# Side-chain changes in a nanobody against a Sel1 repeat protein

The surface covered by this nanobody, on a Sel1 repeat family protein from Pseudomonas, was made of helices and their connecting loops. It mixed exposed nonpolar side chains with acidic groups and backbone available for hydrogen bonding. All structures and binding outcomes here were computed, and none was measured.

Target sequence: MDDDVIIAKAQELLDSGSAREAHLLIQPLLNASQPDALFLYSTYSVDRNESNEEFERRSIALLTKASTLGHAGATFVLTGYYDSGDMVLMDKPYVAQLCKRAADGGHITAKLIHGLDLFYGANGIRQEKAMGRRLVEEAAQDGVDGALERLQELDSR

Starting nanobody: EVQLLESGGGEVQPGGSLRLSCAASGFAIEYHDMSWYRQAPGKQREWVSVIRVKGKTKYAESVKGRFTISRDNAKNTLYLQMSSLRAEDTAVYYCARSFLDKFYRLKLSWGQGTLVTVKP

Modelled complex:
């Protein structure tokens, strides 16, 4: 069975409240460190004895592993945690690095955020106005909320 | 098809209490971070409280000690117990679930909201 089909079925099982069955279904993918499975397992718990703190640590570890394996979604989720200091110590410079990685991996909201960093030279990102504008334009074409407005602001400068 | 249906809003005197409910369908709330947000007239929507997958709760500073978030997984229902209500708590209250769309964008599923009015 194709990995994408397995992940989709596991998501359906989670949505219906059958988390233990979903977990069993993706176990071979977890054993193989398949990035989509790592990402999915970061979102749920099937062990009644797992504490909140244990769950949070495991979730961050799984997201980080998926991110290092190139999972753009996991990378972008990490930006939110490091930006807010939820589950991890706040690290705003690292947020910009993660956002660049997520944008390079095709994450459309990350393209907007990183594009603005490039245009203004913000958050430790070397200024590249033309490249920044192109990423913001791509985000607008992809339908990211607020991207068209930001693009118009860039064109007025 | 995800639905979030808030109820329990109404008018209350200052210092009073209300319990808001949010009946969820199309997903199991047990496996998601679930939140309450509110929007006062003329203001941006603001975060109020969250209950995490393993039951950890967090609150905005403005409501800490007065509001309690909880859930009933068997009924697939989220609650907000509000006490010691103040005029500044007047707002439309929204139940929310975080999810990632097919483009890995963080989105919120919202209910229609329930109005809480604290009389002057």
């Amino acid at each position: 069975m194709d990995d994408d089909v397995i992940i989709a079925k596991a998501q359906e099982l989670l949505d219906s409240g059958s988390a233990r069955e979903a977990h069993l279904l993706i176990q071979p993918l977890l054993n193989a460190s398949q990035p989509d499975a790592l990402f999915l397992y970061s979102t749920y718990s099937v062990d009644r004895n797992e504490s909140n703190e244990e769950f949070e640590r495991r979730s961050i570890a799984l997201l980080t592993k998926a991110s290092t394996l190139g999972h753009a979604g996991a990378t972008f989720v990490l930006t939110g945690y490091y930006d807010s200091g939820d589950m991890v110590l706040m690290d705003k410079p690292y947020v910009a690095q993660l956002c660049k990685r997520a944008a390079d991996g095709g994450h459309i909201t990350a393209k907007l955020i990183h594009g603005l960093d490039l245009f203004y030279g913000a958050n430790g990102i070397r200024q590249e106005k033309a490249m920044g504008r192109r990423l913001v334009e791509e985000a607008a074409q992809d339908g990211v909320d607020g991207a068209l407005e930001r693009l118009q602001e860039l064109d007025s400068r | 098809e995800v639905q979030l249906l808030e109820s329990g809003g109404g008018e209350v005197q200052p210092g009073g209490s209300l319990r808001l409910s949010c009946a969820a369908s199309g997903f199991a709330i047990e496996y998601h971070d679930m939140s309450w947000y509110r929007q006062a007239p003329g203001k941006q929507r603001e975060w109020v409280s969250v209950i995490r997958v393993k039951g950890k709760t967090k609150y905005a500073e403005s409501v800490k000690g007065r509001f309690t978030i909880s859930r009933d997984n068997a009924k697939n229902t989220l609650y907000l117990q509000m006490s010691s209500l103040r005029a500044e708590d007047t707002a439309v209250y929204y139940c929310a679930r975080s999810f990632l769309d097919k483009f890995y964008r963080l989105k919120l599923s919202w209910g229609q909201g329930t109005l809480v009015t604290v009389k002057p």

Residues are numbered sequentially along each chain, without an antibody scheme. Of the nanobody's binding loops, CDR1 lay near target Asp15 and Ala19, CDR2 faced Phe55, Glu56 and Asp86, and CDR3 reached from Phe39 to Thr109. Each variant was built on the best design so far, called the parent. Changed residues always belonged to the binder.

## Valine in place of Lys54, leucine in place of Lys56

With valine in place of Lys54 and leucine in place of Lys56, the nanobody was predicted to bind more weakly. Lys54 had hydrogen-bonded to target Ser45 and the Glu50 backbone, while Lys56 formed a salt bridge with Glu56. No reliable pose emerged, but hydrocarbon side chains could not supply these CDR2 interactions.

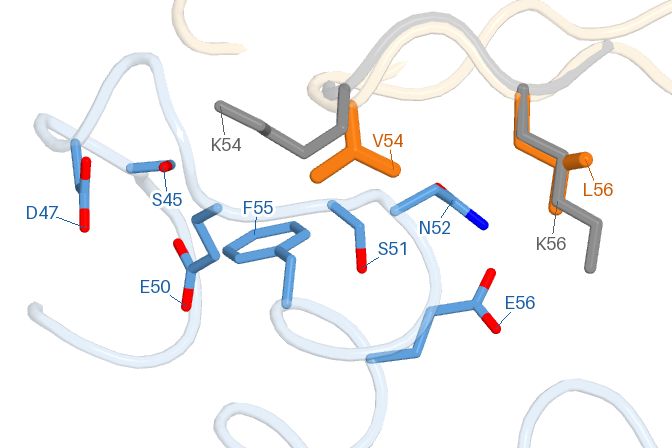
Valine and leucine in place of Lys54 and Lys56, overlaid on the parent's pose, with old side chains gray, new ones orange and target residues, including Ser45 and Glu56, blue. These views use one predicted model apiece and draw its polar contacts as dashes; the description keeps to bonds found in a majority of the models.

## Tyrosine in place of Lys54, aspartate in place of Arg105

Tyrosine in place of Lys54, together with aspartate in place of Arg105, also weakened predicted binding. The variant could not be placed with confidence. Losing the lysine's hydrogen bonds may have mattered, as may adding negative charge where CDR3 had met Thr109 of an acidic target.

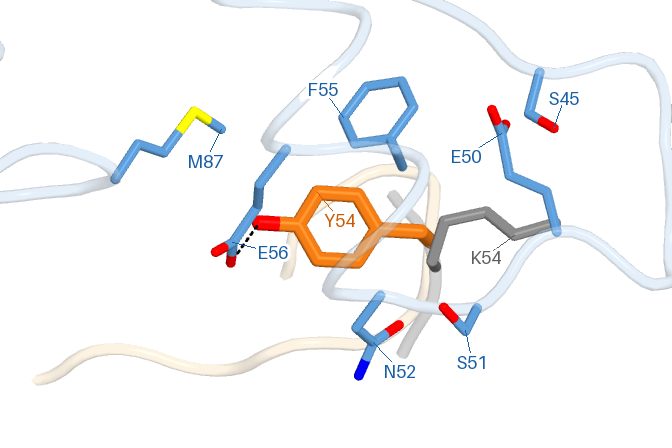
Tyrosine in place of Lys54, near target Ser45, Glu50 and Phe55.

## Arginine in place of Lys56, asparagine in place of Arg105

The variant with arginine in place of Lys56 and asparagine in place of Arg105 was predicted to bind more tightly and became the parent. Arg56 stayed against target Asn52, its broad charged group pairing with Asp86 as well as Glu56. Asn105 hydrogen-bonded to target His107 and Thr109, where arginine had only rested against Thr109. Binder Leu100 lost touch with target Val77. Either change could have supplied the gain.

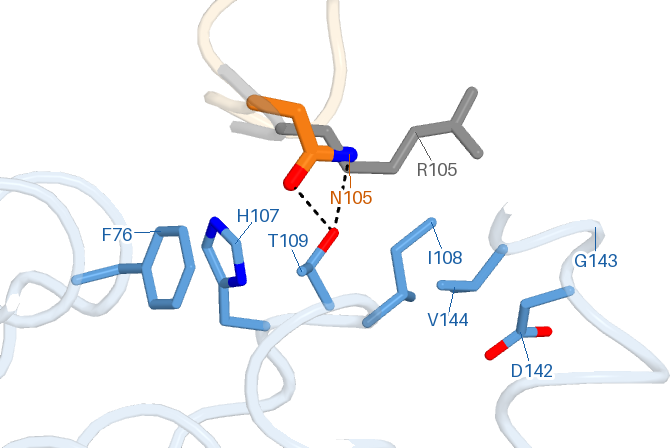
Asparagine in place of Arg105, near target His107 and Thr109.

## Isoleucine in place of Tyr31

Isoleucine in place of Tyr31 gave weaker predicted binding. The CDR1 ring had lain against target Gly17 and Ala19. A shorter, branched side chain may have covered these small residues less well, although its pose was uncertain.

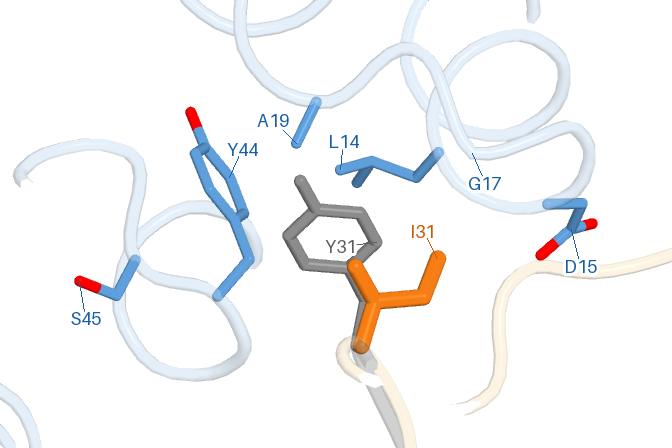
Isoleucine in place of Tyr31, near target Gly17, Ala19 and Tyr44.

## Threonine in place of Ala28, tyrosine in place of Lys58

Carrying threonine in place of Ala28 and tyrosine in place of Lys58, the next variant was predicted to bind far more weakly. Ala28 had made a backbone-to-backbone hydrogen bond with target Asp15, and Lys58 a salt bridge with Asp86. Crowding in CDR1 and lost charge in CDR2 were both plausible causes, with no dependable structure to distinguish them.

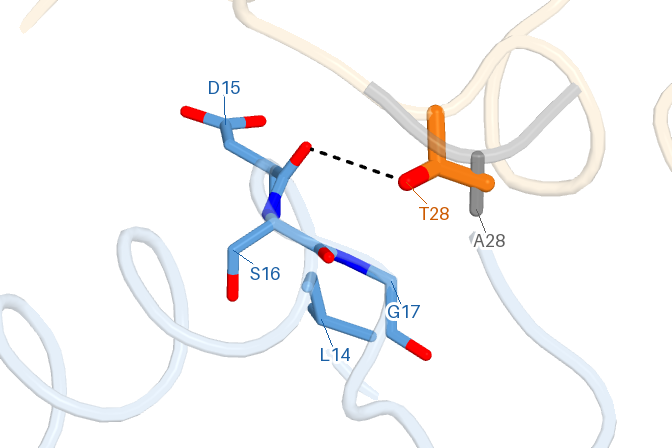
Threonine in place of Ala28, near target Asp15 and Ser16.

## Lysine in place of Arg52

Lysine in place of Arg52 made predicted binding much tighter and was carried forward. Both side chains formed a salt bridge from CDR2 to target Asp86, and binder Leu100 regained its contact with target Val77. The slimmer lysine may have let the nanobody settle better, but the contacts did not fully explain so large a gain.

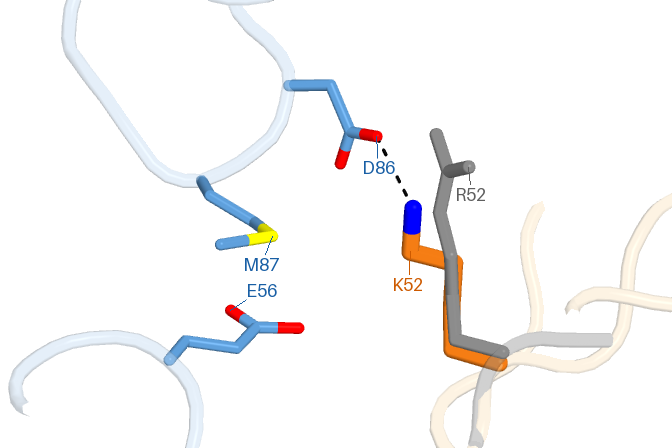
Lysine in place of Arg52, near target Glu56 and Asp86.

## Phenylalanine in place of Asn105

With phenylalanine in place of Asn105, the nanobody was predicted to bind far more weakly. The ring touched target Phe76 and Thr109, and binder Tyr104 gained contact with His107, but the hydrogen bond to Thr109 disappeared. Extra packing apparently could not replace a small polar partner.

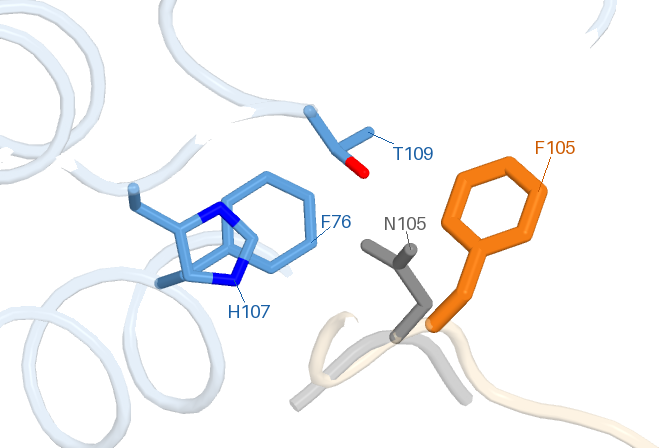
Phenylalanine in place of Asn105, near target Phe76 and Thr109.

## Leucine in place of Tyr31, arginine in place of Asn105

Weaker binding was predicted for leucine in place of Tyr31 combined with arginine in place of Asn105. Leucine kept target Ala19 but traded Gly17 for Leu14, and arginine touched Thr109 without hydrogen bonding. Binder Ala28 and Arg56 also lost their respective links to target Asp15 and Asp86. Neither change could be blamed alone.

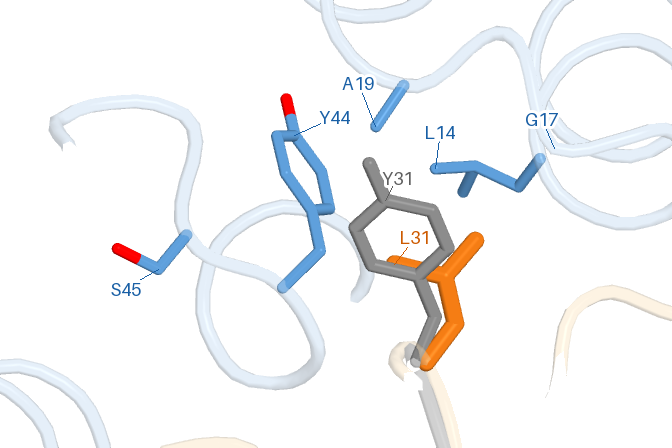
Leucine in place of Tyr31, near target Leu14 and Ala19.

## Glycine in place of Val53, tyrosine in place of Asn105

Glycine in place of Val53 and tyrosine in place of Asn105 together weakened predicted binding greatly. The pose was unresolved. Glycine removed the side chain that had rested on target Phe55, while tyrosine, like phenylalanine before it, may have disrupted bonding to target Thr109.

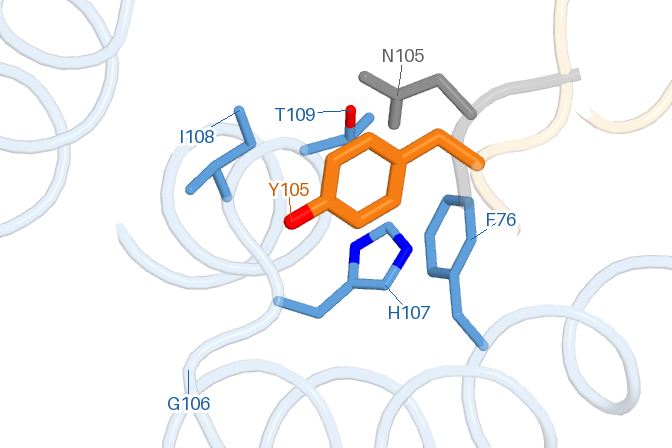
Tyrosine in place of Asn105, near target His107 and Thr109.

## Tryptophan in place of Ala28

The variant with tryptophan in place of Ala28 was predicted to bind far more weakly. Tryptophan lay against target Ser16 and Gly17 and hydrogen-bonded to the Ser16 backbone, but the backbone bond to Asp15 was gone. A small residue probably allowed a better approach between the main chains.

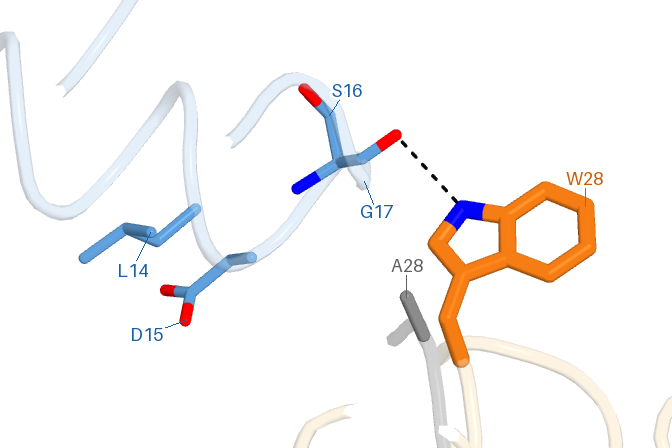
Tryptophan in place of Ala28, near target Asp15, Ser16 and Gly17.

## Arginine in place of Tyr104

Predicted binding weakened with arginine in place of Tyr104. This CDR3 tyrosine had contacted target Phe39, His71 and Gly73, hydrogen-bonding to His71. Arginine instead formed salt bridges with target Asp4 and Asp36. New contacts appeared elsewhere, but binder Leu100 left target Val77, and binder Phe103 left His107 and Ile108. The new charge pairs seemed to draw CDR3 out of position.

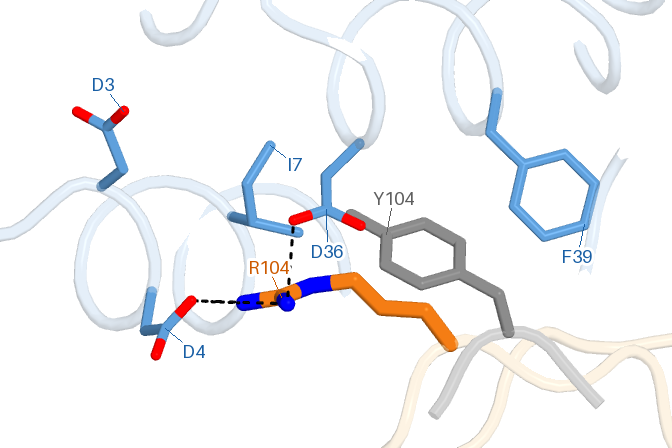
Arginine in place of Tyr104, near target Asp4 and Asp36, with the parent overlaid on the new pose.

## Alanine in place of Tyr104

With alanine in place of Tyr104, the nanobody was predicted to bind about as tightly, and the parent was kept. Alanine still touched target Phe39 and Gly73 but not His71, suggesting that the ring was dispensable. Binder Ala28 and Arg56 lost their respective contacts with target Asp15 and Asn52 at no evident cost.

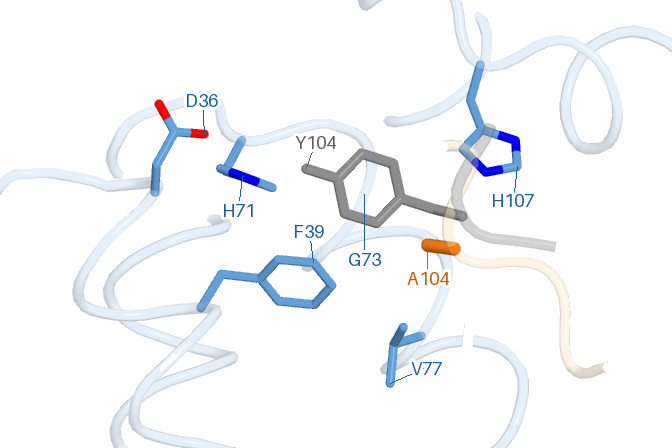
Alanine in place of Tyr104, near target Phe39, His71 and Gly73.

## Glutamine in place of Lys54

Glutamine in place of Lys54 produced far weaker predicted binding. Lysine had stretched along target Asn52 and Phe55, hydrogen-bonding to Ser45 and the backbones of Asp47 and Glu50. No trustworthy pose was obtained, but since glutamine can also donate hydrogen bonds, lysine's charge or reach probably mattered.

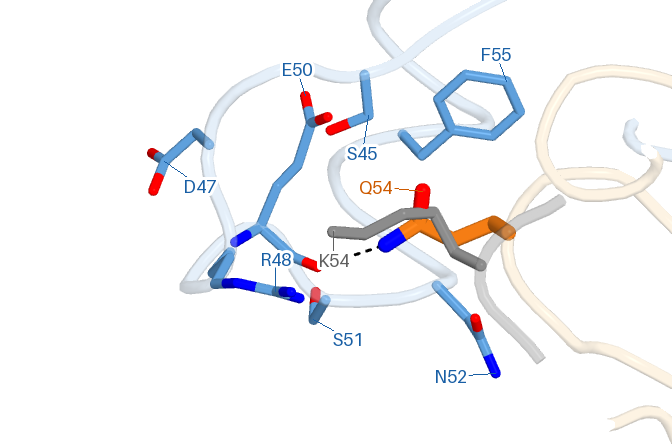
Glutamine in place of Lys54, near target Ser45, Asp47 and Glu50.

## Serine in place of Tyr104

Serine in place of Tyr104 left predicted binding essentially unchanged and was not adopted. Like alanine, it kept contact with target Phe39 and Gly73 while losing His71, again implying that a small residue sufficed.

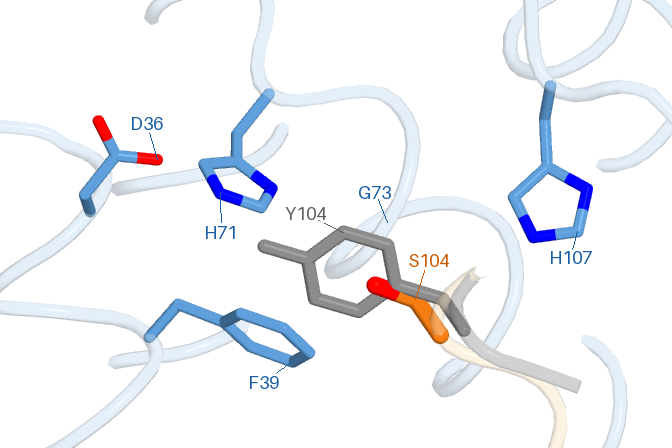
Serine in place of Tyr104, near target Phe39 and Gly73.

## Phenylalanine in place of Leu100

With phenylalanine in place of Leu100, the variant was predicted to bind far more tightly and became the parent. Both residues sat against target Phe39 and Val77, but the larger aromatic ring probably covered this nonpolar patch more fully. Elsewhere, binder Tyr31 gained contact with target Leu14, and binder Arg56 lost its salt bridge to Asp86.

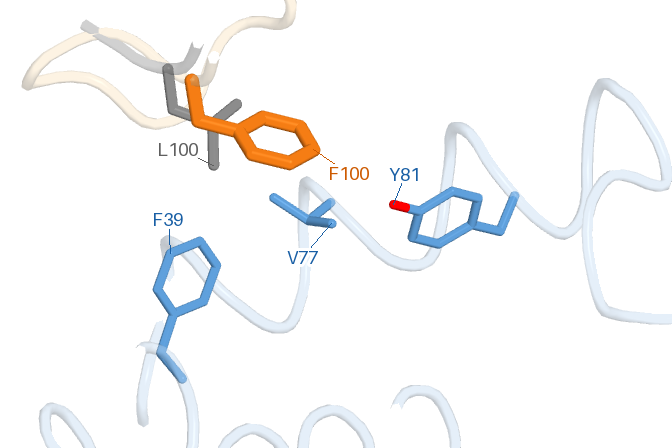
Phenylalanine in place of Leu100, near target Phe39, Val77 and Tyr81.

## Leucine in place of Tyr31, valine in place of Phe103

Leucine in place of Tyr31 with valine in place of Phe103 made little difference to predicted binding, so the parent stayed. Leucine kept target Gly17 and Ala19 but lost Leu14 and Tyr44. Valine preserved the backbone hydrogen bond to target His107 but lost Ile108, and binder Ala28 no longer bonded to Asp15. The contacts did not explain why these losses were tolerated.

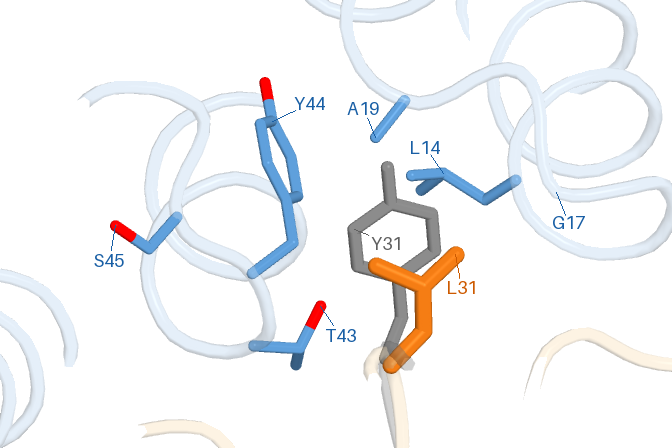
Leucine in place of Tyr31, near target Gly17, Ala19 and Tyr44.

## The final design and what the target favored

The best design carried lysine in place of Arg52, arginine in place of Lys56, phenylalanine in place of Leu100 and asparagine in place of Arg105. It was predicted to bind far more tightly than the start, with a confidently modelled interface.

Final sequence: EVQLLESGGGEVQPGGSLRLSCAASGFAIEYHDMSWYRQAPGKQREWVSVIKVKGRTKYAESVKGRFTISRDNAKNTLYLQMSSLRAEDTAVYYCARSFFDKFYNLKLSWGQGTLVTVKP

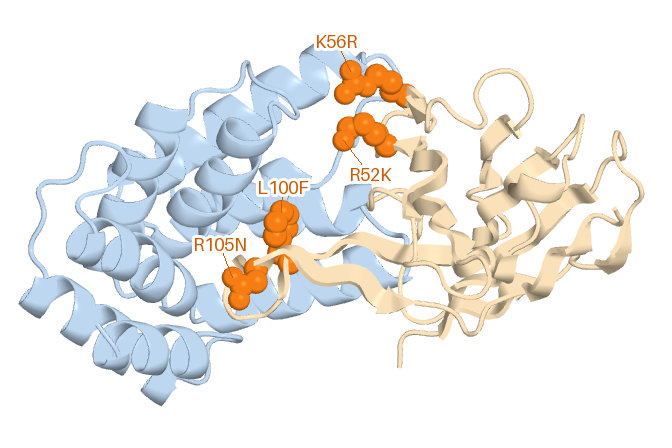
The final complex, with the target pale blue, the binder pale orange and side chains differing from the start as orange spheres.

In CDR2, the predictions favored specific positive side chains: Lys52 facing target Asp86, and Lys54 reaching the loop from Ser45 to Glu50. Binder Val53 rested on target Phe55, and binder Arg56 paired with Glu56, although its benefit was never separated from that of Asn105.

In CDR3, they favored an aromatic ring at position 100 against target Phe39 and Val77, and a small hydrogen-bonding residue at 105 beside Thr109. Position 104 accepted tyrosine, alanine or serine. In CDR1, they favored keeping alanine at 28 and tyrosine at 31, although leucine at 31 was tolerated alongside valine at 103.

The predictions argued against removing the charge at 54, adding bulk at 28, and placing isoleucine at 31, arginine at 104 or an aromatic ring at 105.